Tuning a nanobody against a clostridial DUF1492 protein

The site on this DUF1492 domain-containing protein from Clostridium sp. poses a problem of mixed chemistry. Its largely helical surface sets aromatic and aliphatic side chains, which favor burial, beside lysines, arginine and glutamines, whose polar ends need water or a partner. A binder has to cover the first kind without stranding the second.

Target sequence: MTYQEKVKFLKRYQQIDMEINQLLLEKSEIFALGTKITPTYSNMPKGTGTSDKVQSTIEKLEAQENKINQKVDLLYKVKEDIEKTLYTVKDDTLRVLLRYRYINGLTWEKIAVNMHYTYQWVCKLHGEALRKLRVDSN

The starting binder is a 117-residue nanobody: DVQLVESGGGVVQPGGSLRLSCVASGYTGSFALMGWYRQAPGKEREKVAHIALDGDTNYADSAKGRFTISRDESKNTVYLQMNSLRPEDTAAYYCRAMGPGEDEDYWGQGTLVTVSS

Predicted structure:
């Protein structure tokens, strides 16, 4: 597996987490739009207006919640896969570095501060960690 | 052995743009960190930008918002897109590449960028 393929594997957790956050934002927008009160005092045709909007909003919220739940289940499975793969790296320092980056989502600069290394050294250690990482391709 | 060759330097007017390229040859695998440094006459060499193996970028304050670093792993190449150039950007620009190994720290020969009206 190339270093780029290993990085793509490790970034899966962060990618799914970002997708969940986007779906949550969309859910909030669906709720906000669907609960807006629009006062109307006209002779409207039956089957239009507030009742149809409420039912449509409920259906959209349920569909969005199902998407979120599916992504959350995937997130946990992907996290377990990554955690298992991190233990193929025997060095505890390198494993902590990978966890900081790909699970905790820290910047390389913050990882360097937390581990008391230079930025350049953390980047070198990252390359070393990826070299030792064994991703099971099945 | 490992060689870094820069290109794309030249003379440009203030407000102009240049794209620097650095091609690495003779290296097996991927560099852990690639970047650009610059040195103006009578000044110390300074970092302009870095790009890590996972694509994370780091810029000097003087470069933020104007310069963009990128890398092409298939060609072992790093780029620096320089926009809105100013006379103070005039310098020799050097490519740097660092591998995971202790002794894997390589420099290019430099390419000259001159920004003058």
């Amino acid at each position: 597996m190339t270093y780029q393929e290993k990085v793509k594997f490790l970034k899966r957790y962060q990618q799914i987490d970002m997708e969940i956050n986007q779906l949550l934002l969309e859910k909030s927008e669906i709720f906000a739009l669907g609960t807006k009160i629009t006062p109307t005092y006209s002779n409207m045709p039956k089957g239009t207006g507030t009742s149809d909007k409420v039912q449509s909003t409920i259906e959209k919220l349920e569909a969005q919640e199902n998407k979120i739940n599916q992504k959350v289940d995937l997130l946990y499975k992907v996290k377990e896969d990554i955690e298992k793969t991190l233990y193929t790296v025997k060095d505890d320092t390198l494993r902590v570095l990978l966890r900081y980056r790909y699970i905790n989502g820290l910047t390389w600069e913050k990882i360097a501060v937390n581990m008391h290394y230079t930025y350049q050294w953390v980047c070198k250690l990252h390359g070393e960690a990826l070299r030792k990482l064994r991703v099971d391709s099945n | 052995d490992v060689q870094l060759v820069e290109s794309g330097g030249g003379v440009v007017q203030p407000g102009g743009s240049l794209r620097l390229s650095c091609v690495a040859s003779g290296y097996t695998g991927s560099f852990a960190l690639m970047g650009w440094y610059r040195q103006a006459p009578g000044k110390e060499r300074e970092k302009v930008a870095h790009i890590a193996l996972d694509g994370d970028t780091n810029y000097a304050d003087s470069a933020k918002g104007r310069f963009t670093i990128s890398r092409d792993e298939s060609k072992n190449t790093v780029y620096l897109q320089m926009n809105s150039l100013r006379p103070e950007d005039t310098a020799a620009y050097y490519c740097r590449a660092m591998g995971p190994g202790e002794d894997e720290d390589y420099w290019g020969q430099g390419t000259l960028v001159t920004v003058s009206s």

Every structure and every effect on binding described here comes from computation, and none from experiment. Residues are numbered sequentially along each chain, without an antibody numbering scheme. Substitutions are always in the binder, and each step is made on the running best and compared with it.

At the start, the binder's CDR2 meets the target around R101 and W108, CDR1 touches target Y3 and the stretch from Y119 to C123, and CDR3 lies along target K124.

Step 1 is L33M/M98F. In CDR1, L33 packs against target Y119, Q120 and C123, while M98 in CDR3 rests on target Q120 and K124. Predicted affinity rises, and the pair becomes the running best. M33 keeps only C123, but F98 adds that cysteine to its contacts, as does binder A32. Binder D56 gains a hydrogen bond to the backbone of target W108, while binder E104 loses a backbone hydrogen bond with K124. Fuller nonpolar coverage of C123 may explain the gain, though neither substitution can be credited alone.

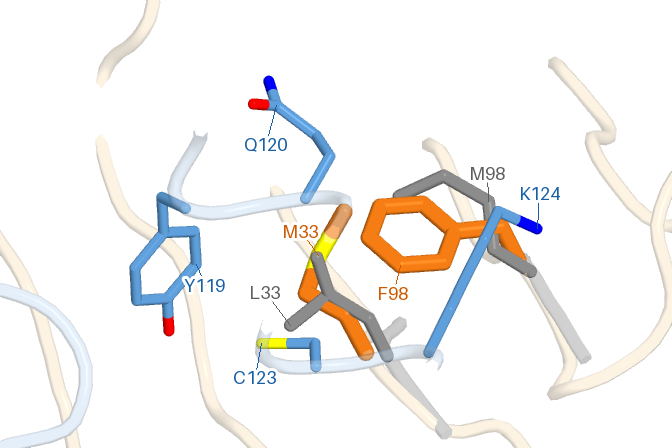
L33M and M98F beside target Y119, Q120, C123 and K124, with old side chains gray, new ones orange and target residues blue. Here and below, any dashes link polar atoms that lie close in one sampled model; the text follows the consensus of the predictions, so the two can differ.

Step 2 tries A52S/F98M. A52 in CDR2 only grazes target W108, Y119 and C123, and F98 covers target Q120, C123 and K124. Predicted affinity falls, so the running best stands. Serine makes no more contact than alanine, and both M98 and binder A32 lose C123. Binder E104 recovers its hydrogen bond, but binder D56 loses its salt bridge to target R101. Thinner packing and a hydroxyl without a partner could both contribute.

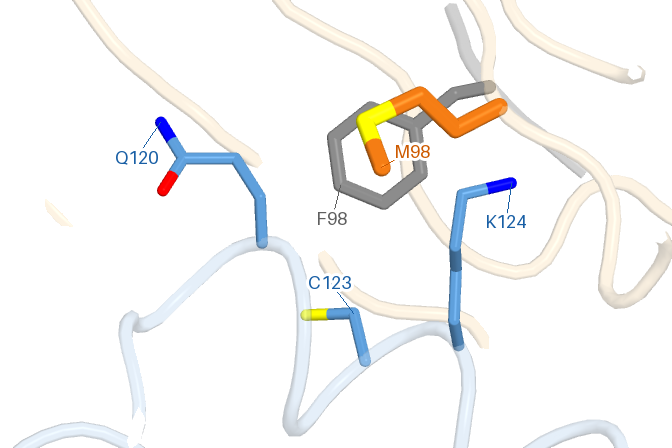
F98M with target Q120, C123 and K124.

Step 3, A52E/G99E, changes the same lightly engaged alanine and a CDR3 glycine whose backbone hydrogen-bonds to target K124. Predicted affinity falls sharply, and the model finds no dependable placement for the binder. With no contacts to read, explanations are tentative: glutamate may be too large and charged for position 52, or the loop may need glycine's backbone freedom.

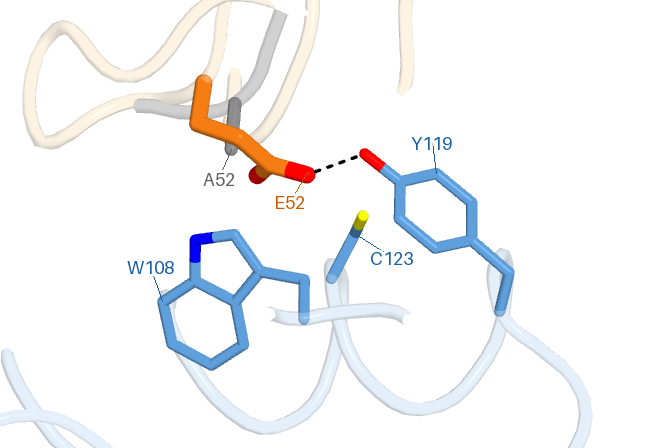
A52E among target W108, Y119 and C123.

Step 4 makes L53Y/F98I. L53 in CDR2 packs against target Y3 and has a backbone hydrogen bond with Q4, while F98 lies on the target's Q120 to K124 stretch. The fall in predicted affinity is large, and the binding geometry becomes uncertain. A rigid tyrosine may not fit where leucine does, and beta-branched isoleucine may lack phenylalanine's reach.

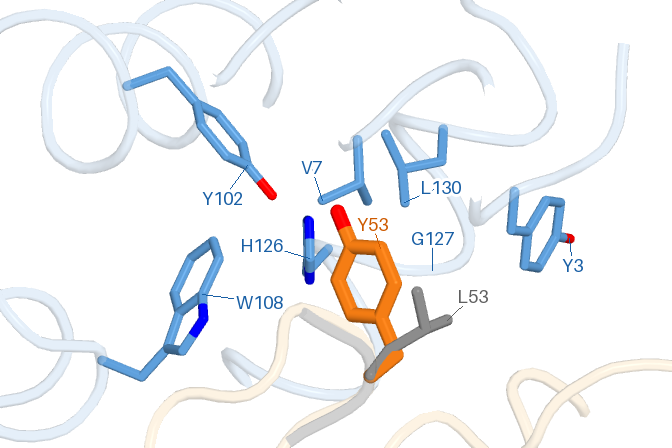
L53Y laid onto the earlier design's pose, near target Y3, V7, H126 and L130.

Step 5 is A32W/D54V. A32 in CDR1 touches target C123. D54 in CDR2 packs against target V7, W108 and H126, forms a salt bridge with R101, hydrogen-bonds to Y102 and W108, and has a backbone hydrogen bond with K11. Predicted affinity falls steeply, with no trustworthy complex. Valine is close to aspartate in size but cannot supply its charge or side-chain hydrogen bonds, and tryptophan may also crowd position 32.

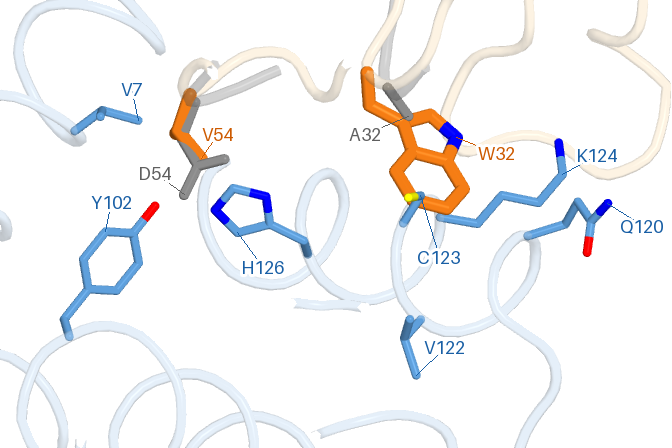
A32W and D54V laid onto the earlier design's pose, near target V7, Y102, C123, K124 and H126.

Step 6 introduces L53S/D56T in CDR2. L53 leans on target Y3. D56 packs against target R101, T107 and W108, pairing with the arginine's charge and hydrogen-bonding to the tryptophan's backbone. Again predicted affinity falls far, and the binder's position is unresolved. Giving up a hydrophobic side chain and a negative charge together probably weakens the loop's hold.

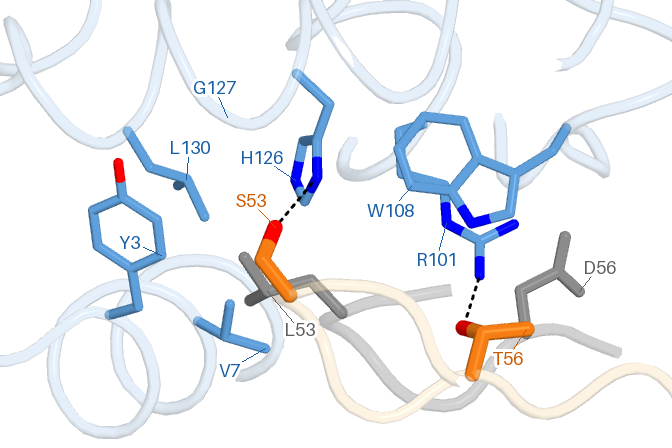
L53S and D56T near target Y3, V7, R101 and W108.

Step 7, F98E/G101F, alters the CDR3 ring that covers target Q120, C123 and K124, and a glycine whose backbone bonds to K124. The result is a large fall in predicted affinity, without a reliable structure. Glutamate might seem a natural partner for lysine, but it replaces nonpolar packing with a charge that is costly to bury. Phenylalanine could separately distort the loop.

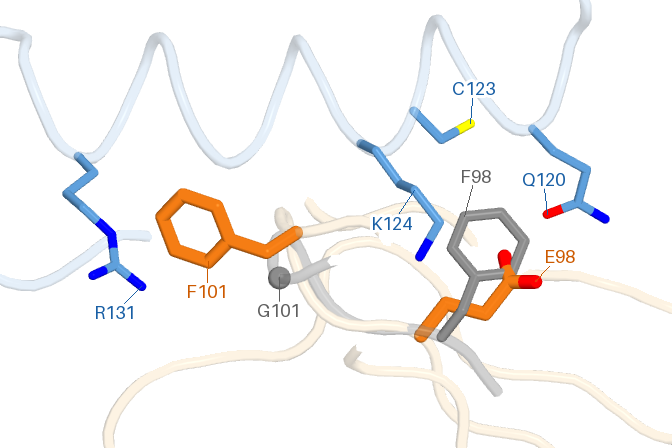
F98E and G101F with target Q120, C123, K124 and R131.

Step 8 applies D54F/G99F to the aspartate bonded to target R101, Y102 and W108 and to a glycine bonded to target K124. Predicted affinity falls heavily, and no convincing arrangement emerges. Aromatic neighbors do not necessarily call for another ring, since the hydrogen-bond donors around position 54 would be left without their acceptor. The lost glycine may add to the cost.

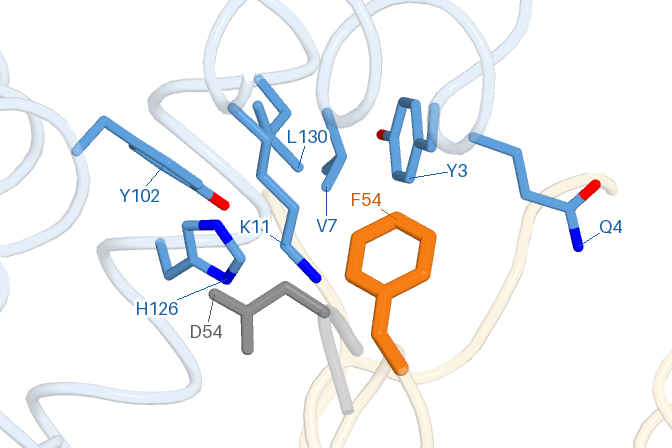
D54F near target V7, K11, Y102 and H126.

Step 9 is S30G/D56N. S30 in CDR1 only brushes target Y3, whereas D56 engages target R101, T107 and W108. Predicted affinity falls by a wide margin, and the model cannot settle on a complex. Asparagine keeps aspartate's shape without its charge, which suggests that charge matters near R101, although glycine could also loosen CDR1.

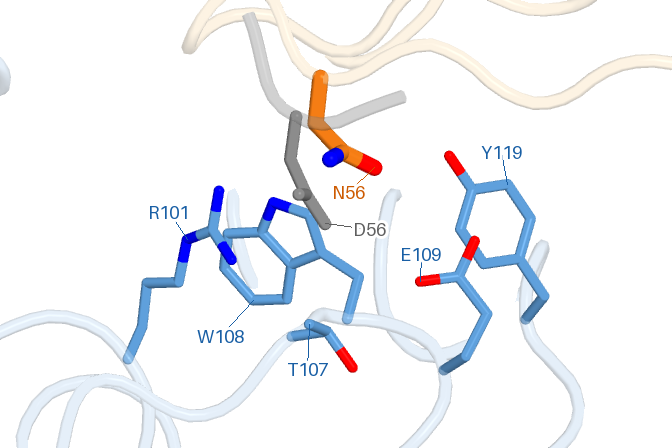
D56N with target R101, T107, W108, E109 and Y119.

Step 10 makes M33G/A52D, replacing the methionine on target C123 and the alanine at the edge of target W108, Y119 and C123. Predicted affinity falls sharply. D52 packs against W108 and hydrogen-bonds to it, but binder D54 and D56 both lose their hydrogen bonds to that residue. G33 has no lasting contact, and binder A32 leaves C123. New contacts from binder D54 to target K11 and binder P100 to target E128 do not compensate. The added aspartate seems to compete with an existing network, so a new hydrogen bond need not be a net gain.

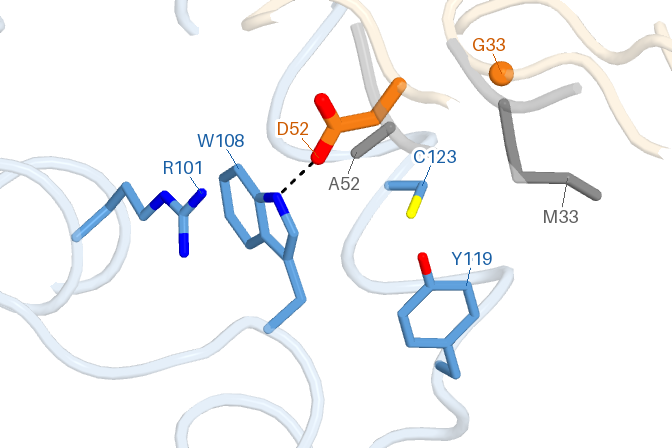
M33G and A52D with target R101, W108, Y119 and C123.

Step 11 tests A32K/F98W, at two positions that both touch target C123. A large fall in predicted affinity follows, leaving the binding mode undefined. Lysine would bring positive charge near target K124, and tryptophan may be too broad for the space phenylalanine fills.

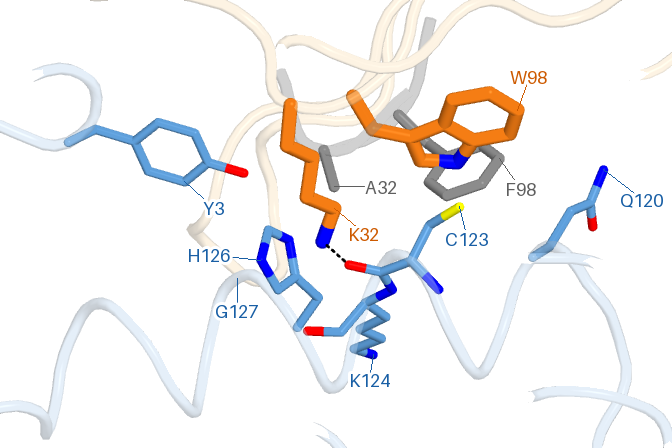
A32K and F98W near target Y3, Q120, C123, K124 and G127.

Step 12, A32R/F98H, changes the same two neighbors of target C123. Here too predicted affinity falls steeply and no credible complex forms. Arginine could face the same repulsion as lysine, and histidine offers a more polar ring where the existing contact is nonpolar.

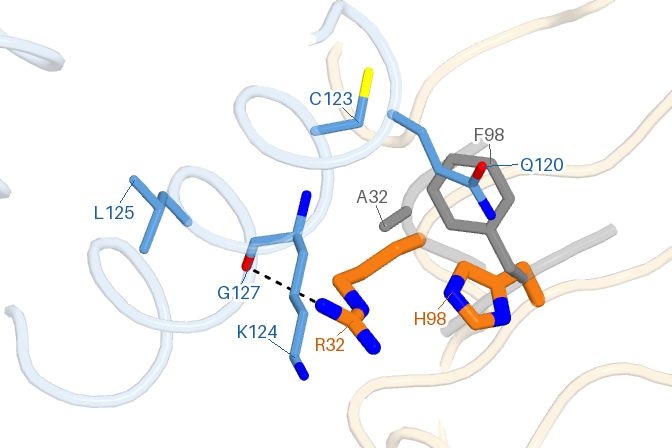
A32R and F98H near target Q120, C123, K124 and G127.

Step 13 is F98Q/G101D. F98 packs along target Q120, C123 and K124, and binder G101 meets K124 through its backbone. Predicted affinity falls greatly, with the binder's placement in doubt. As in step 7, a polar residue at 98 accompanies the loss of this glycine, so either could be responsible. Offering K124 an acid does not rescue the pair.

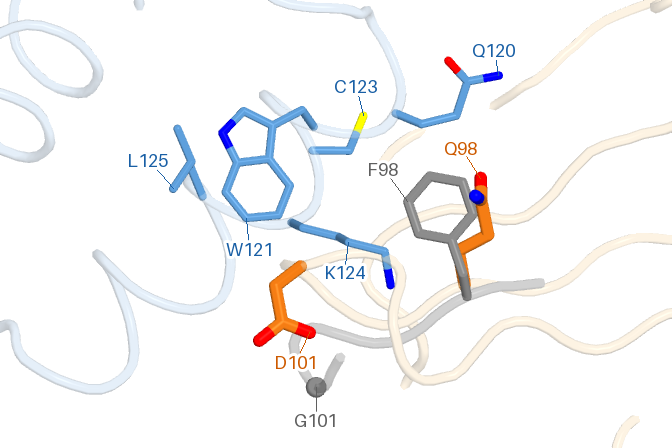
F98Q and G101D laid onto the earlier design's pose, near target Q120, C123 and K124.

Step 14 tries A32L/R96F. A32 contacts only target C123, and R96 in CDR3 scarcely reaches target Q120. Predicted affinity rises, making this the running best. L32 trades C123 for target Y3, K124 and G127, bridging two parts of the site, while F96 stays as marginal as the arginine. Binder M33 gains packing on Q120, binder Y37 hydrogen-bonds to Q120, and binder P100 meets Y3. The contacts point to leucine, which plausibly fills the space without tryptophan's bulk or the charge of lysine and arginine.

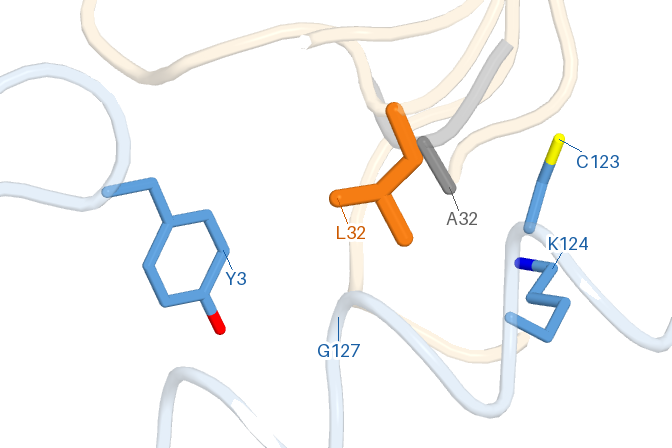
A32L with target Y3, C123, K124 and G127.

Step 15 makes H50F/D54Y in CDR2. H50 rests against target Y119, and D54 holds its polar network with target R101, Y102 and W108. Predicted affinity falls a long way. F50 still packs on Y119, but Y54 retains only target V7. Binder L53, D56 and G99 lose contacts with target Y3, R101 and K124 respectively, while binder M33 and A52 gain contacts with Y119. Losing the carboxylate is the likeliest cause, consistent with the valine and phenylalanine variants at 54.

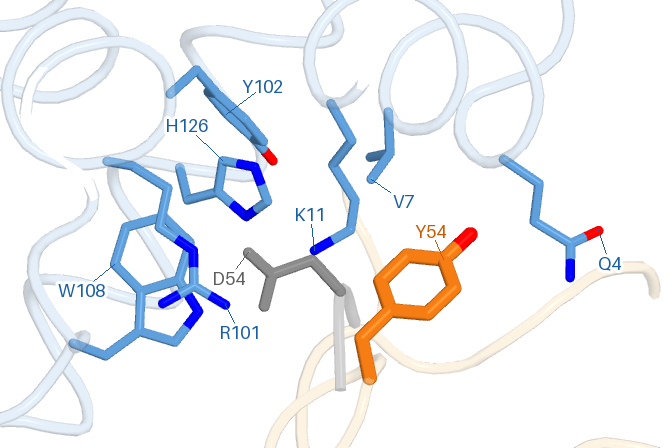
D54Y with target V7, K11, R101, Y102, W108 and H126.

Step 16 is F96R/F98M, which restores two starting residues. F96 hardly touches target Q120, and F98 packs against Q120, C123 and K124. Predicted affinity rises, and this becomes the running best. R96 remains peripheral, and M98 keeps Q120 and K124. Binder M33 shifts from Q120 to target Y119, and binder Y37 loses its hydrogen bond. Binder N58 moves from Y119 to target E109, with which framework residue K47 now forms a salt bridge.

F98M was also part of the fall in step 2, but there it came with S52 and without L32. Perhaps leucine's packing makes the ring unnecessary, though the return of R96 could also account for the rise.

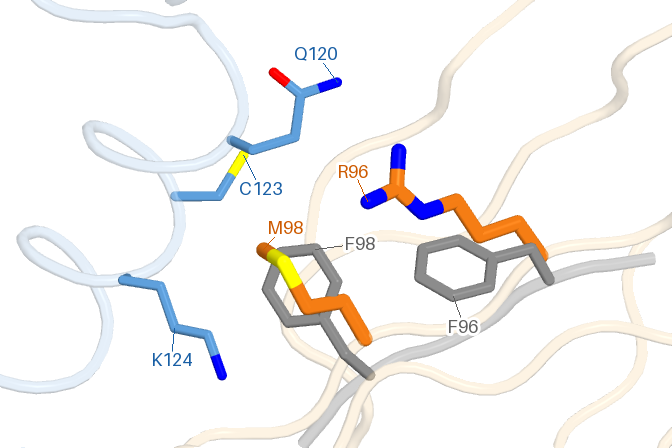
F96R and F98M with target Q120, C123 and K124.

Step 17 introduces A52P/L53M. A52 lies just within reach of target W108 and Y119, and L53 now packs against target Y3, V7 and H126. Predicted affinity falls, and the pair is not kept. P52 gains packing on W108, but M53 loses V7 and binder D54 loses its hydrogen bond to target Y102. Proline's constrained backbone or methionine's different shape may nudge the neighboring aspartate out of line.

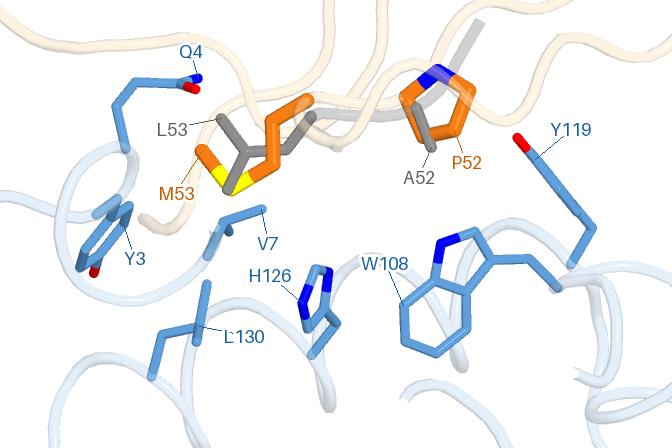
A52P and L53M near target Y3, V7, W108, Y119 and H126.

The best design overall comes from step 16. It differs from the start only by A32L/L33M, yet its predicted affinity is far higher and its interface is modelled with confidence.

Final sequence: DVQLVESGGGVVQPGGSLRLSCVASGYTGSFLMMGWYRQAPGKEREKVAHIALDGDTNYADSAKGRFTISRDESKNTVYLQMNSLRPEDTAAYYCRAMGPGEDEDYWGQGTLVTVSS

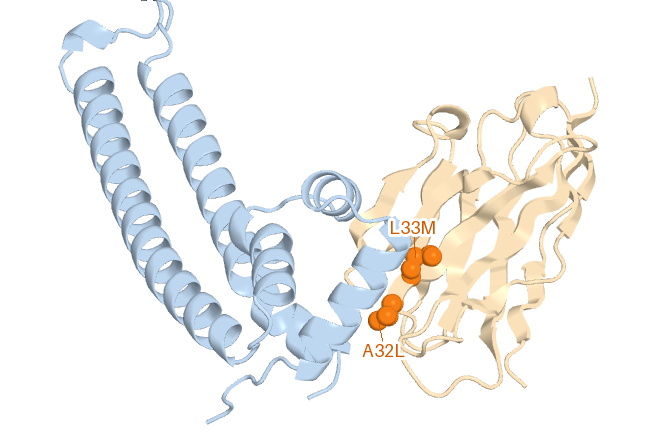
The final complex, with the target pale blue, the binder pale orange and the side chains that differ from the start as orange spheres.

For this target, the predictions favor a polar anchor flanked by medium-sized hydrophobic side chains. The anchor is binder D54, whose carboxylate meets target R101, Y102 and W108. Aspartate is also preferred at binder 56, against target T107 and W108 and beside R101, although the final model lacks its earlier salt bridge. The hydrophobic contacts come from binder L32 on target Y3, K124 and G127, M33 on Y119 and C123, and L53 on Y3, V7 and H126. Binder 98 suits methionine or phenylalanine against target Q120 and K124, with methionine in the best combination. Glycines at binder 99 and 101 supply backbone hydrogen bonds to K124, while binder H50 on target Y119 and K47 on target E109 support the edge.

The predictions disfavor replacing either aspartate or either of those glycines, enlarging A52, putting a positive charge or tryptophan at 32, and making 98 polar. Because substitutions came in pairs, these cautions are inferences, firmest where the contacts show what is lost, as at D54.